Researcher: The target is a phosphopantetheine-binding protein from Pseudomonadota, possibly one domain of it: MNTELAQILGDILSVDRPLDGSESLSILGLDSLSVIRLVVKIEEDLHIRFPEEALQASTFLTVDSLSAVVSDLVKDAGI

The starting antibody Fv, numbered sequentially along its heavy (H:) and light (L:) chains, is: VH: QVQLVQSGAEVKKPGASVKVSCKASGYNLTDYAMNWVRQAPGQGLEWMGLINPRLGIINYAQKLQGRVTMTTDTSTSTAYMELRSLRSDDTAVYYCARTDESLSLEYWGQGTLVTVSS VL: DIQMTQSPSSLSASVGDRVTITCKASQNIRNYLGWYQQKPGKAPKRLIYSASSLQSGVPSRFSGSGSGTEFTLTISNLQPEDFATYYCQQGDSSPITFGQGTKLEIK

Structure prediction before any mutation:
Amino acid sequence: MNTELAQILGDILSVDRPLDGSESLSILGLDSLSVIRLVVKIEEDLHIRFPEEALQASTFLTVDSLSAVVSDLVKDAGI
Amino acid sequence: QVQLVQSGAEVKKPGASVKVSCKASGYNLTDYAMNWVRQAPGQGLEWMGLINPRLGIINYAQKLQGRVTMTTDTSTSTAYMELRSLRSDDTAVYYCARTDESLSLEYWGQGTLVTVSS
Amino acid sequence: DIQMTQSPSSLSASVGDRVTITCKASQNIRNYLGWYQQKPGKAPKRLIYSASSLQSGVPSRFSGSGSGTEFTLTISNLQPEDFATYYCQQGDSSPITFGQGTKLEIK
């Protein structure tokens, strides 16, 4: 998982331990307000933009689902 | 320059509906949540809800659930808030306000007075 | 719902004074707190975000501090244009909630 993404997730979700990839983001505390906060922070800090197709509910189900999408977007941006 | 410009004042009877517009300029309307906040005369601020079109998120204050609809029209860069079944205690100034990542309200429209009188 | 309680409800101060407004949250909101100034007939204006970050264009005599459940807005070297009502706001949890306001009178 991208080191910056791990820090962003820890900050947004108030988790100070390593996150397991299978963990549910909603069980970790992600809700409609915090998902807004999360997306803006990811885009600003990682200098990427989620395309519309990446902003599906499935992207935000688990740590792994989000990490995979973000990893691909970082590679595509050449960062 | 980010600007939020709202529609003009409205006078309504109880039981009617009102739809307030908020035209955004200086940014892409779909990129940020638009909040609606109201303030009754001499009172504090009450959050009504938000819409984030890009994320497909709409979150209404529970006390208004069923009476409020928030929408956007991206072709005109305009957000809308419709409040139905108006009561006299819905008399307030209605604001649109854009949030940033902090979920505080960085930019505000000028406000729209809605008066509901029997 | 997270309740935000401001104190004092009103205060009077002289030009040049330092004033402090306190905001308490009913549960931990981390640093997701904003401060707003509102003058009669005008929309609120954001002063502080994330508890302590100063909004661009806001004079440095305004400062915010605190985290968790207790927060303060400090206005140093009070100016006549600082007469207004001040609100705190939490953005940690839905619904977004505001304090009841603090009316600052300048004498």

Modeller: All structures and binding changes here are computed predictions, not measurements.

Researcher: What does R to L at position L:30 do?

Modeller: Predicted affinity falls. In CDR-L1, L:R30 hydrogen-bonds to the target's S14 and to the backbone of its D11 and I12. Leucine has no side-chain donor and only grazes D11 and S14. Those bonds probably outweigh the cost of having an arginine near the target's positive R37.

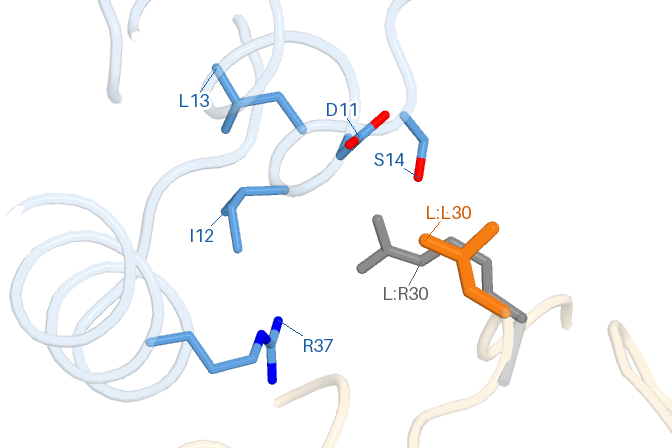
R to L at position L:30, with the old side chain gray, the new one orange, and target residues D11, I12, L13, S14 and R37 blue. Here and below, any dashes link polar atoms that lie close in one sampled model; the discussion ignores those that don't recur across predictions.

Researcher: And R to T at position H:54?

Modeller: That mutant comes out far behind in the prediction. H:R54, in CDR-H2, forms a salt bridge with the target's E43, hydrogen-bonds to its F50 backbone, and lies against its R49 and L55. Threonine is short and uncharged, so it presumably cannot replace these links. The mutant has no reliable pose, which leaves its contacts uncertain.

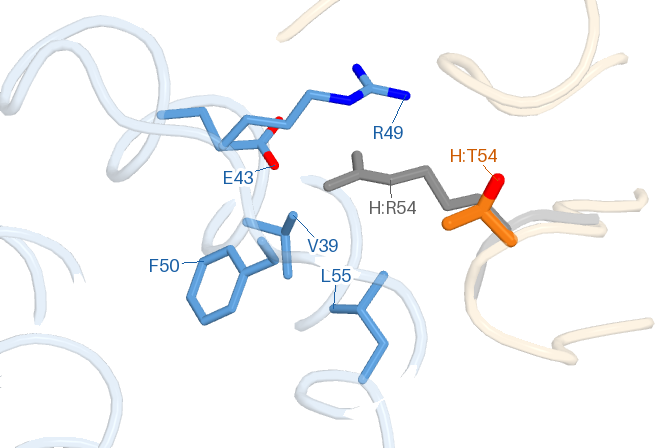
R to T at position H:54, overlaid on the working design's pose, with target V39, E43, R49, F50 and L55.

Researcher: What about N to H at position H:52, in the same loop?

Modeller: The calculation favors it, and it joins the working design. Asparagine only brushes the target's I36, whereas histidine rests against it. The flat ring probably covers this hydrophobic helix residue better than the small amide does.

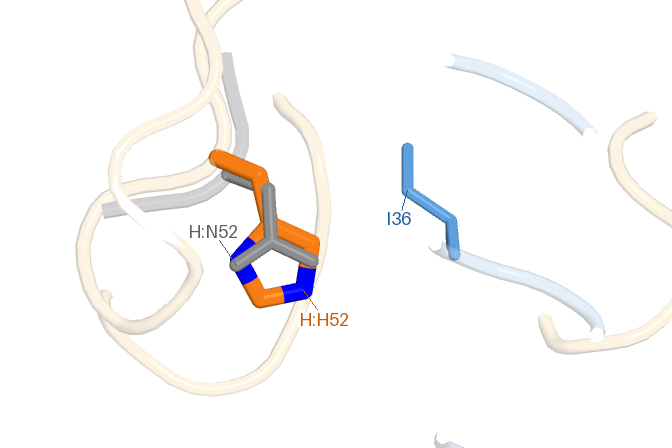
N to H at position H:52, beside target I36.

Researcher: How does E to D at position H:106 compare?

Modeller: Predicted affinity is about level, so the glutamate stays. Neither acid keeps a steady target contact from this CDR-H3 position. Elsewhere H:N59 settles against the target's S32, with no evident benefit.

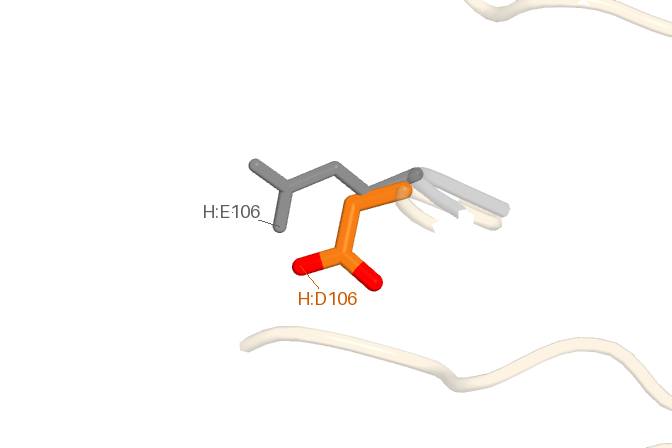
E to D at position H:106, with no target residue near enough to show.

Researcher: What happens with S to R at position L:93?

Modeller: The prediction hardly moves, and the serine remains. Both side chains only skim the target's D31 and L33 from CDR-L3. Arginine could in principle pair with that aspartate, but no salt bridge appears.

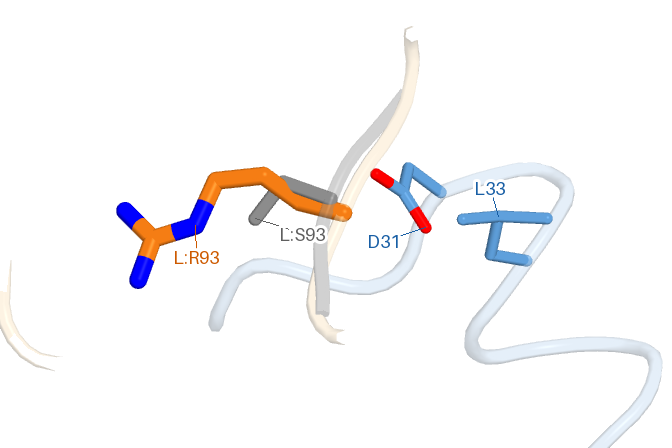
S to R at position L:93, near target D31 and L33.

Researcher: And R to P at position H:54?

Modeller: It is strongly disfavored by the calculation. Proline touches the target's L55 but gives up the links to E43, R49 and F50. Nearby contacts shift: H:Y32 gains the target's V40 and H:L55 gains V35 and F60, while H:I57 loses V35 and H:L103 loses R37. Proline may also strain the loop, but since threonine fares badly too, losing arginine's reach and charge is the likelier shared cause.

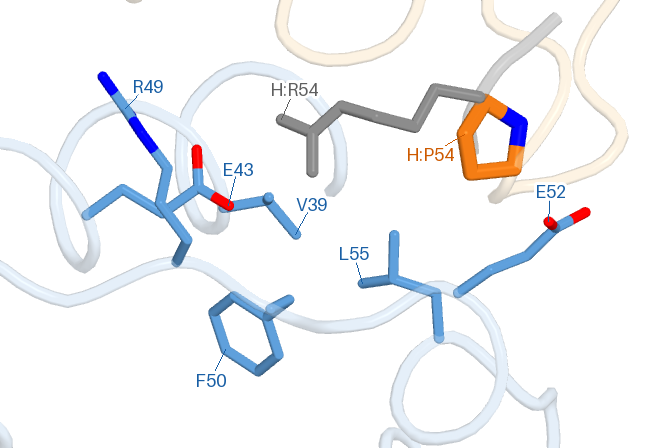
R to P at position H:54, with target V39, E43, R49, F50, E52 and L55.

Researcher: What comes of T to S at position H:99?

Modeller: Predicted affinity rises, so the working design now carries H:S99 alongside H:H52. Neither threonine nor serine holds a target contact here, and the contacts do not explain the gain. Removing a methyl group might let CDR-H3 settle differently, but that is conjecture.

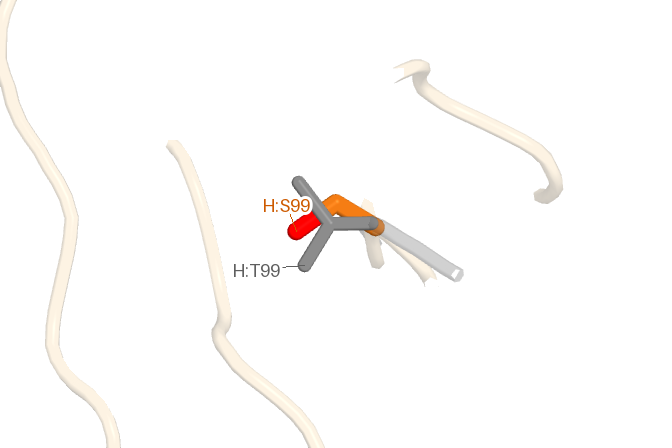
T to S at position H:99, with no target residue close enough to draw.

Researcher: How about L to F at position H:105?

Modeller: It comes out roughly even in the prediction and is not kept. This CDR-H3 position has no lasting target contact with either side chain. H:R54 picks up packing against the target's L55, and L:R30 against its S14, without an apparent advantage.

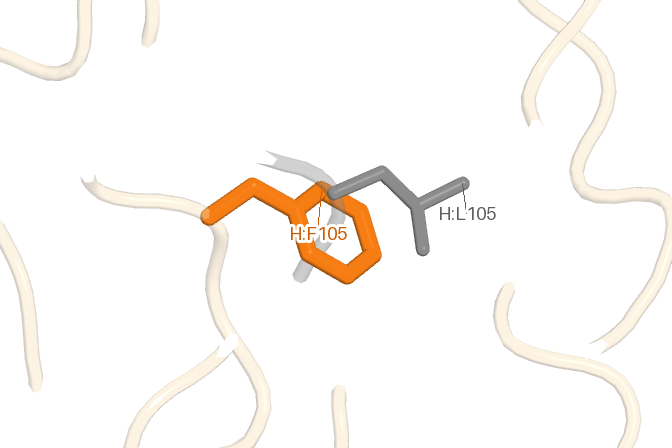
L to F at position H:105, with no target residue within drawing range.

Researcher: What does I to Y at position H:57 do?

Modeller: Predicted affinity drops sharply. From CDR-H2, H:I57 sits against the target's S32, V35 and I36, all on one helix. Tyrosine keeps S32 and I36 but loses V35. That is a small change for so large a drop, so I suspect the bulky, rigid ring fits poorly against the helix.

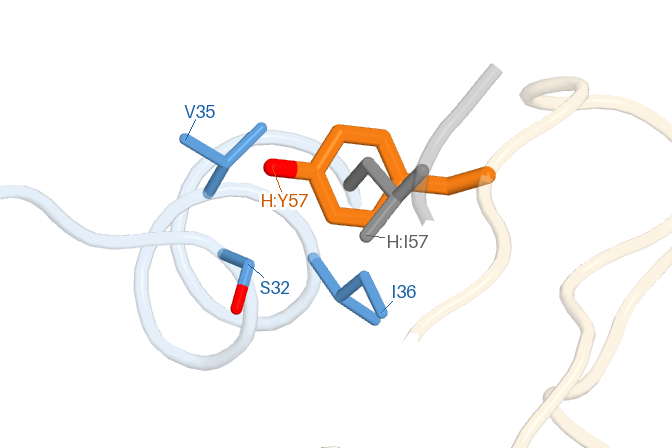
I to Y at position H:57, against target S32, V35 and I36.

Researcher: And S to R at position L:93, now with H:S99 present?

Modeller: Again the calculation has no real preference, and the serine stays. Either residue makes just a glancing contact with the target's L33, so the position seems peripheral in both backgrounds.

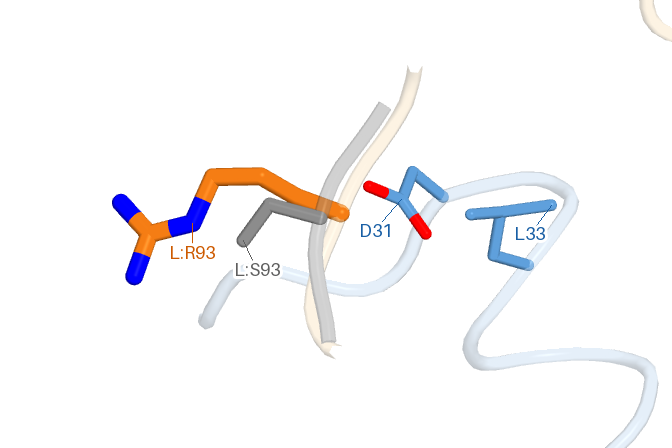
S to R at position L:93 in the H:S99 background, near target D31 and L33.

Researcher: What about I to E at position H:57?

Modeller: Predicted affinity is essentially unchanged, so the isoleucine remains. Glutamate keeps the contacts with the target's S32, V35 and I36, perhaps by laying its methylene groups along the helix with the charge toward water. Taken with the tyrosine mutant, this suggests that shape matters more here than being hydrophobic.

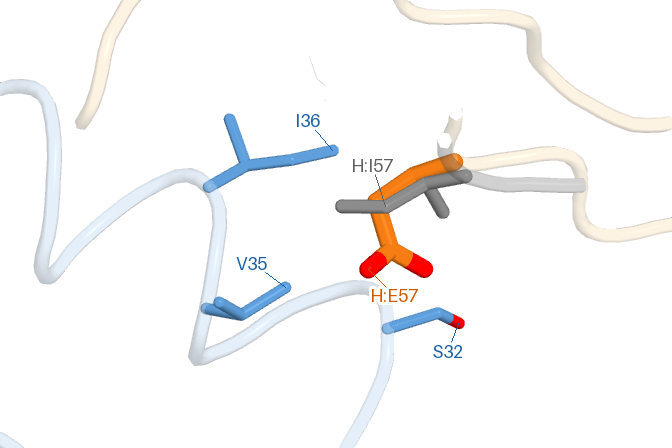
I to E at position H:57, against target S32, V35 and I36.

Researcher: How does Y to A at position L:32 fare?

Modeller: The mutant falls well behind in the prediction. The CDR-L1 tyrosine lies against the target's R37, and aromatic rings suit arginine's flat, charged end. Alanine makes no steady contact. Two hydrogen bonds also disappear, from L:R30 to the target's D11 backbone and from the L:G91 backbone to R37. The ring probably helps hold this whole patch in place.

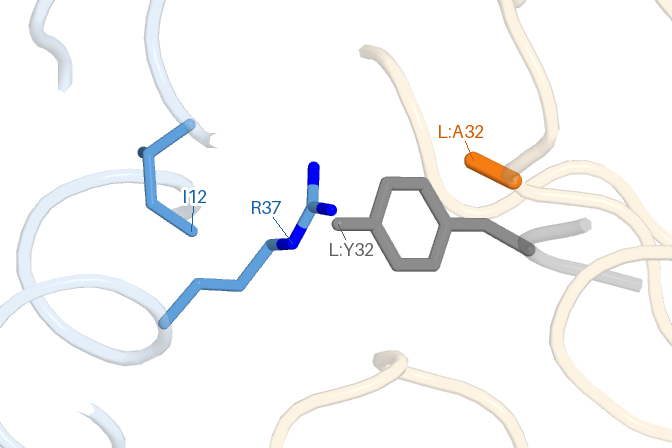
Y to A at position L:32, with target I12 and R37.

Researcher: And D to S at position H:31?

Modeller: The calculation rates the two about equally, and the aspartate stays. H:D31, in CDR-H1, forms a salt bridge with R49 in a target loop, which serine hardly reaches. The bridge may add little because water competes for both charges.

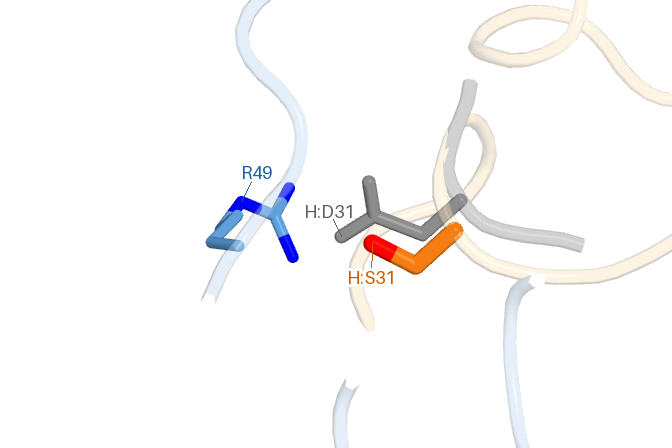
D to S at position H:31, beside target R49.

Researcher: What if it is D to L at position H:31?

Modeller: Predicted affinity holds about steady, and the edit is not adopted. Leucine also loses the salt bridge and only grazes the target's R49, while H:R54 stops packing against that residue. With both a polar and a nonpolar replacement tolerated, the bridge looks dispensable.

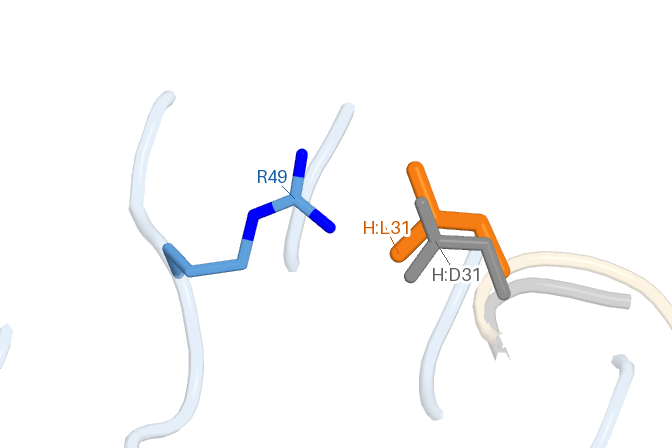
D to L at position H:31, beside target R49.

Researcher: What follows from G to N at position L:91?

Modeller: It is neither favored nor disfavored, so the glycine remains. This CDR-L3 residue hydrogen-bonds to the target's R37 through its backbone, which asparagine can do as well. Elsewhere H:N59 gains packing on the target's S32, H:L50 loses I36, H:R54 loses its bond to the F50 backbone, and H:E101 no longer sits close to the like-charged E44. These shifts may offset one another, or each may matter little.

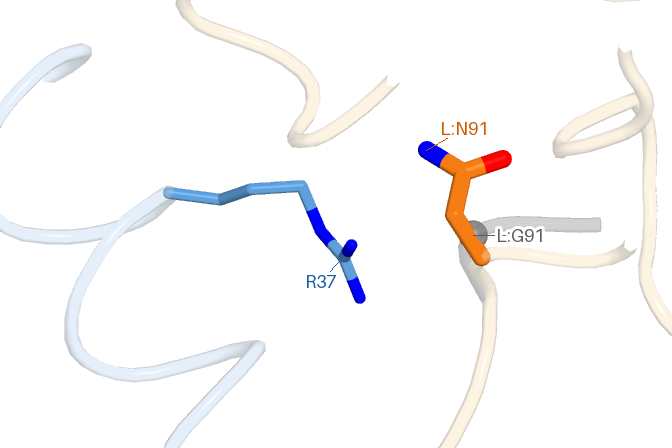
G to N at position L:91, beside target R37.

Researcher: And D to L at position L:92?

Modeller: The prediction is much the same, and the aspartate stays. Its backbone hydrogen-bonds to the target's R37 from CDR-L3, whereas leucine makes only faint contact with R37 and L33. L:R30 is also no longer close to R37, and that relief from charge repulsion could balance the lost bond.

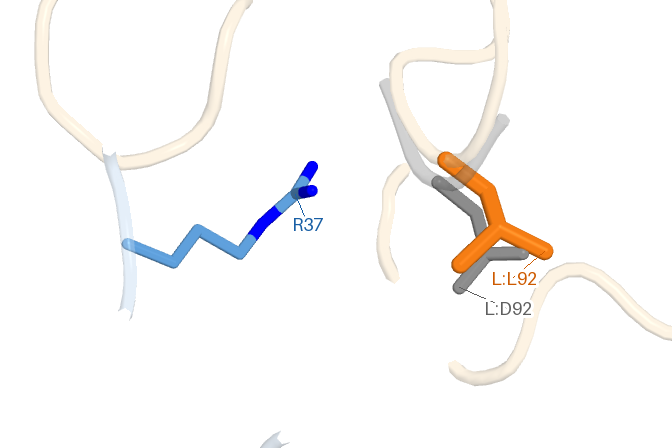
D to L at position L:92, beside target R37.

Researcher: Which design is best overall?

Modeller: The one with N to H at position H:52 and T to S at position H:99. It comes out far ahead of the start in the prediction, with moderate confidence in the modelled interface. Its sequence is: VH: QVQLVQSGAEVKKPGASVKVSCKASGYNLTDYAMNWVRQAPGQGLEWMGLIHPRLGIINYAQKLQGRVTMTTDTSTSTAYMELRSLRSDDTAVYYCARSDESLSLEYWGQGTLVTVSS VL: DIQMTQSPSSLSASVGDRVTITCKASQNIRNYLGWYQQKPGKAPKRLIYSASSLQSGVPSRFSGSGSGTEFTLTISNLQPEDFATYYCQQGDSSPITFGQGTKLEIK

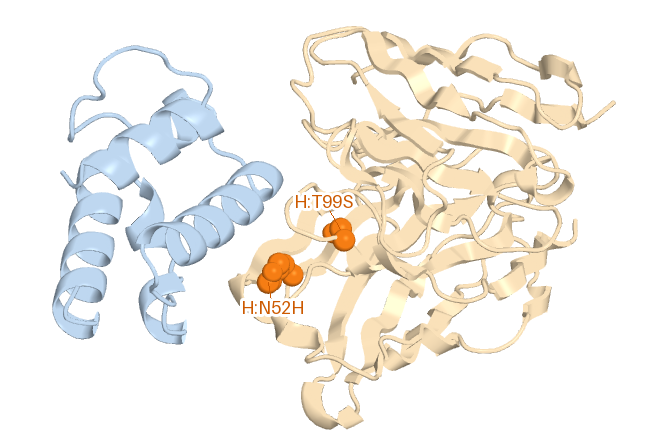
The whole final complex, with the target pale blue, the binder pale orange, and side chains that differ from the start as orange spheres.

Researcher: What does this target want from a binder?

Modeller: The predictions favor a long, positive side chain at H:54 to reach the target's E43, an aromatic ring at L:32 against its R37, and a hydrogen-bond donor like arginine at L:30 for its D11 and S14. Along the target helix, they favor histidine at H:52 over I36 and a medium-sized side chain at H:57 against S32, V35 and I36. H:L50, H:L55 and H:L103 also cover this largely hydrophobic face, though their importance is untested. Serine is preferred to threonine at H:99, for reasons the contacts do not show.

The edits at H:31, H:105, H:106 and L:91 to L:93 make little predicted difference, even where a salt bridge is lost. The ones the predictions advise against are a short, uncharged residue at H:54, leucine at L:30, removing the ring at L:32, and a bulky aromatic at H:57.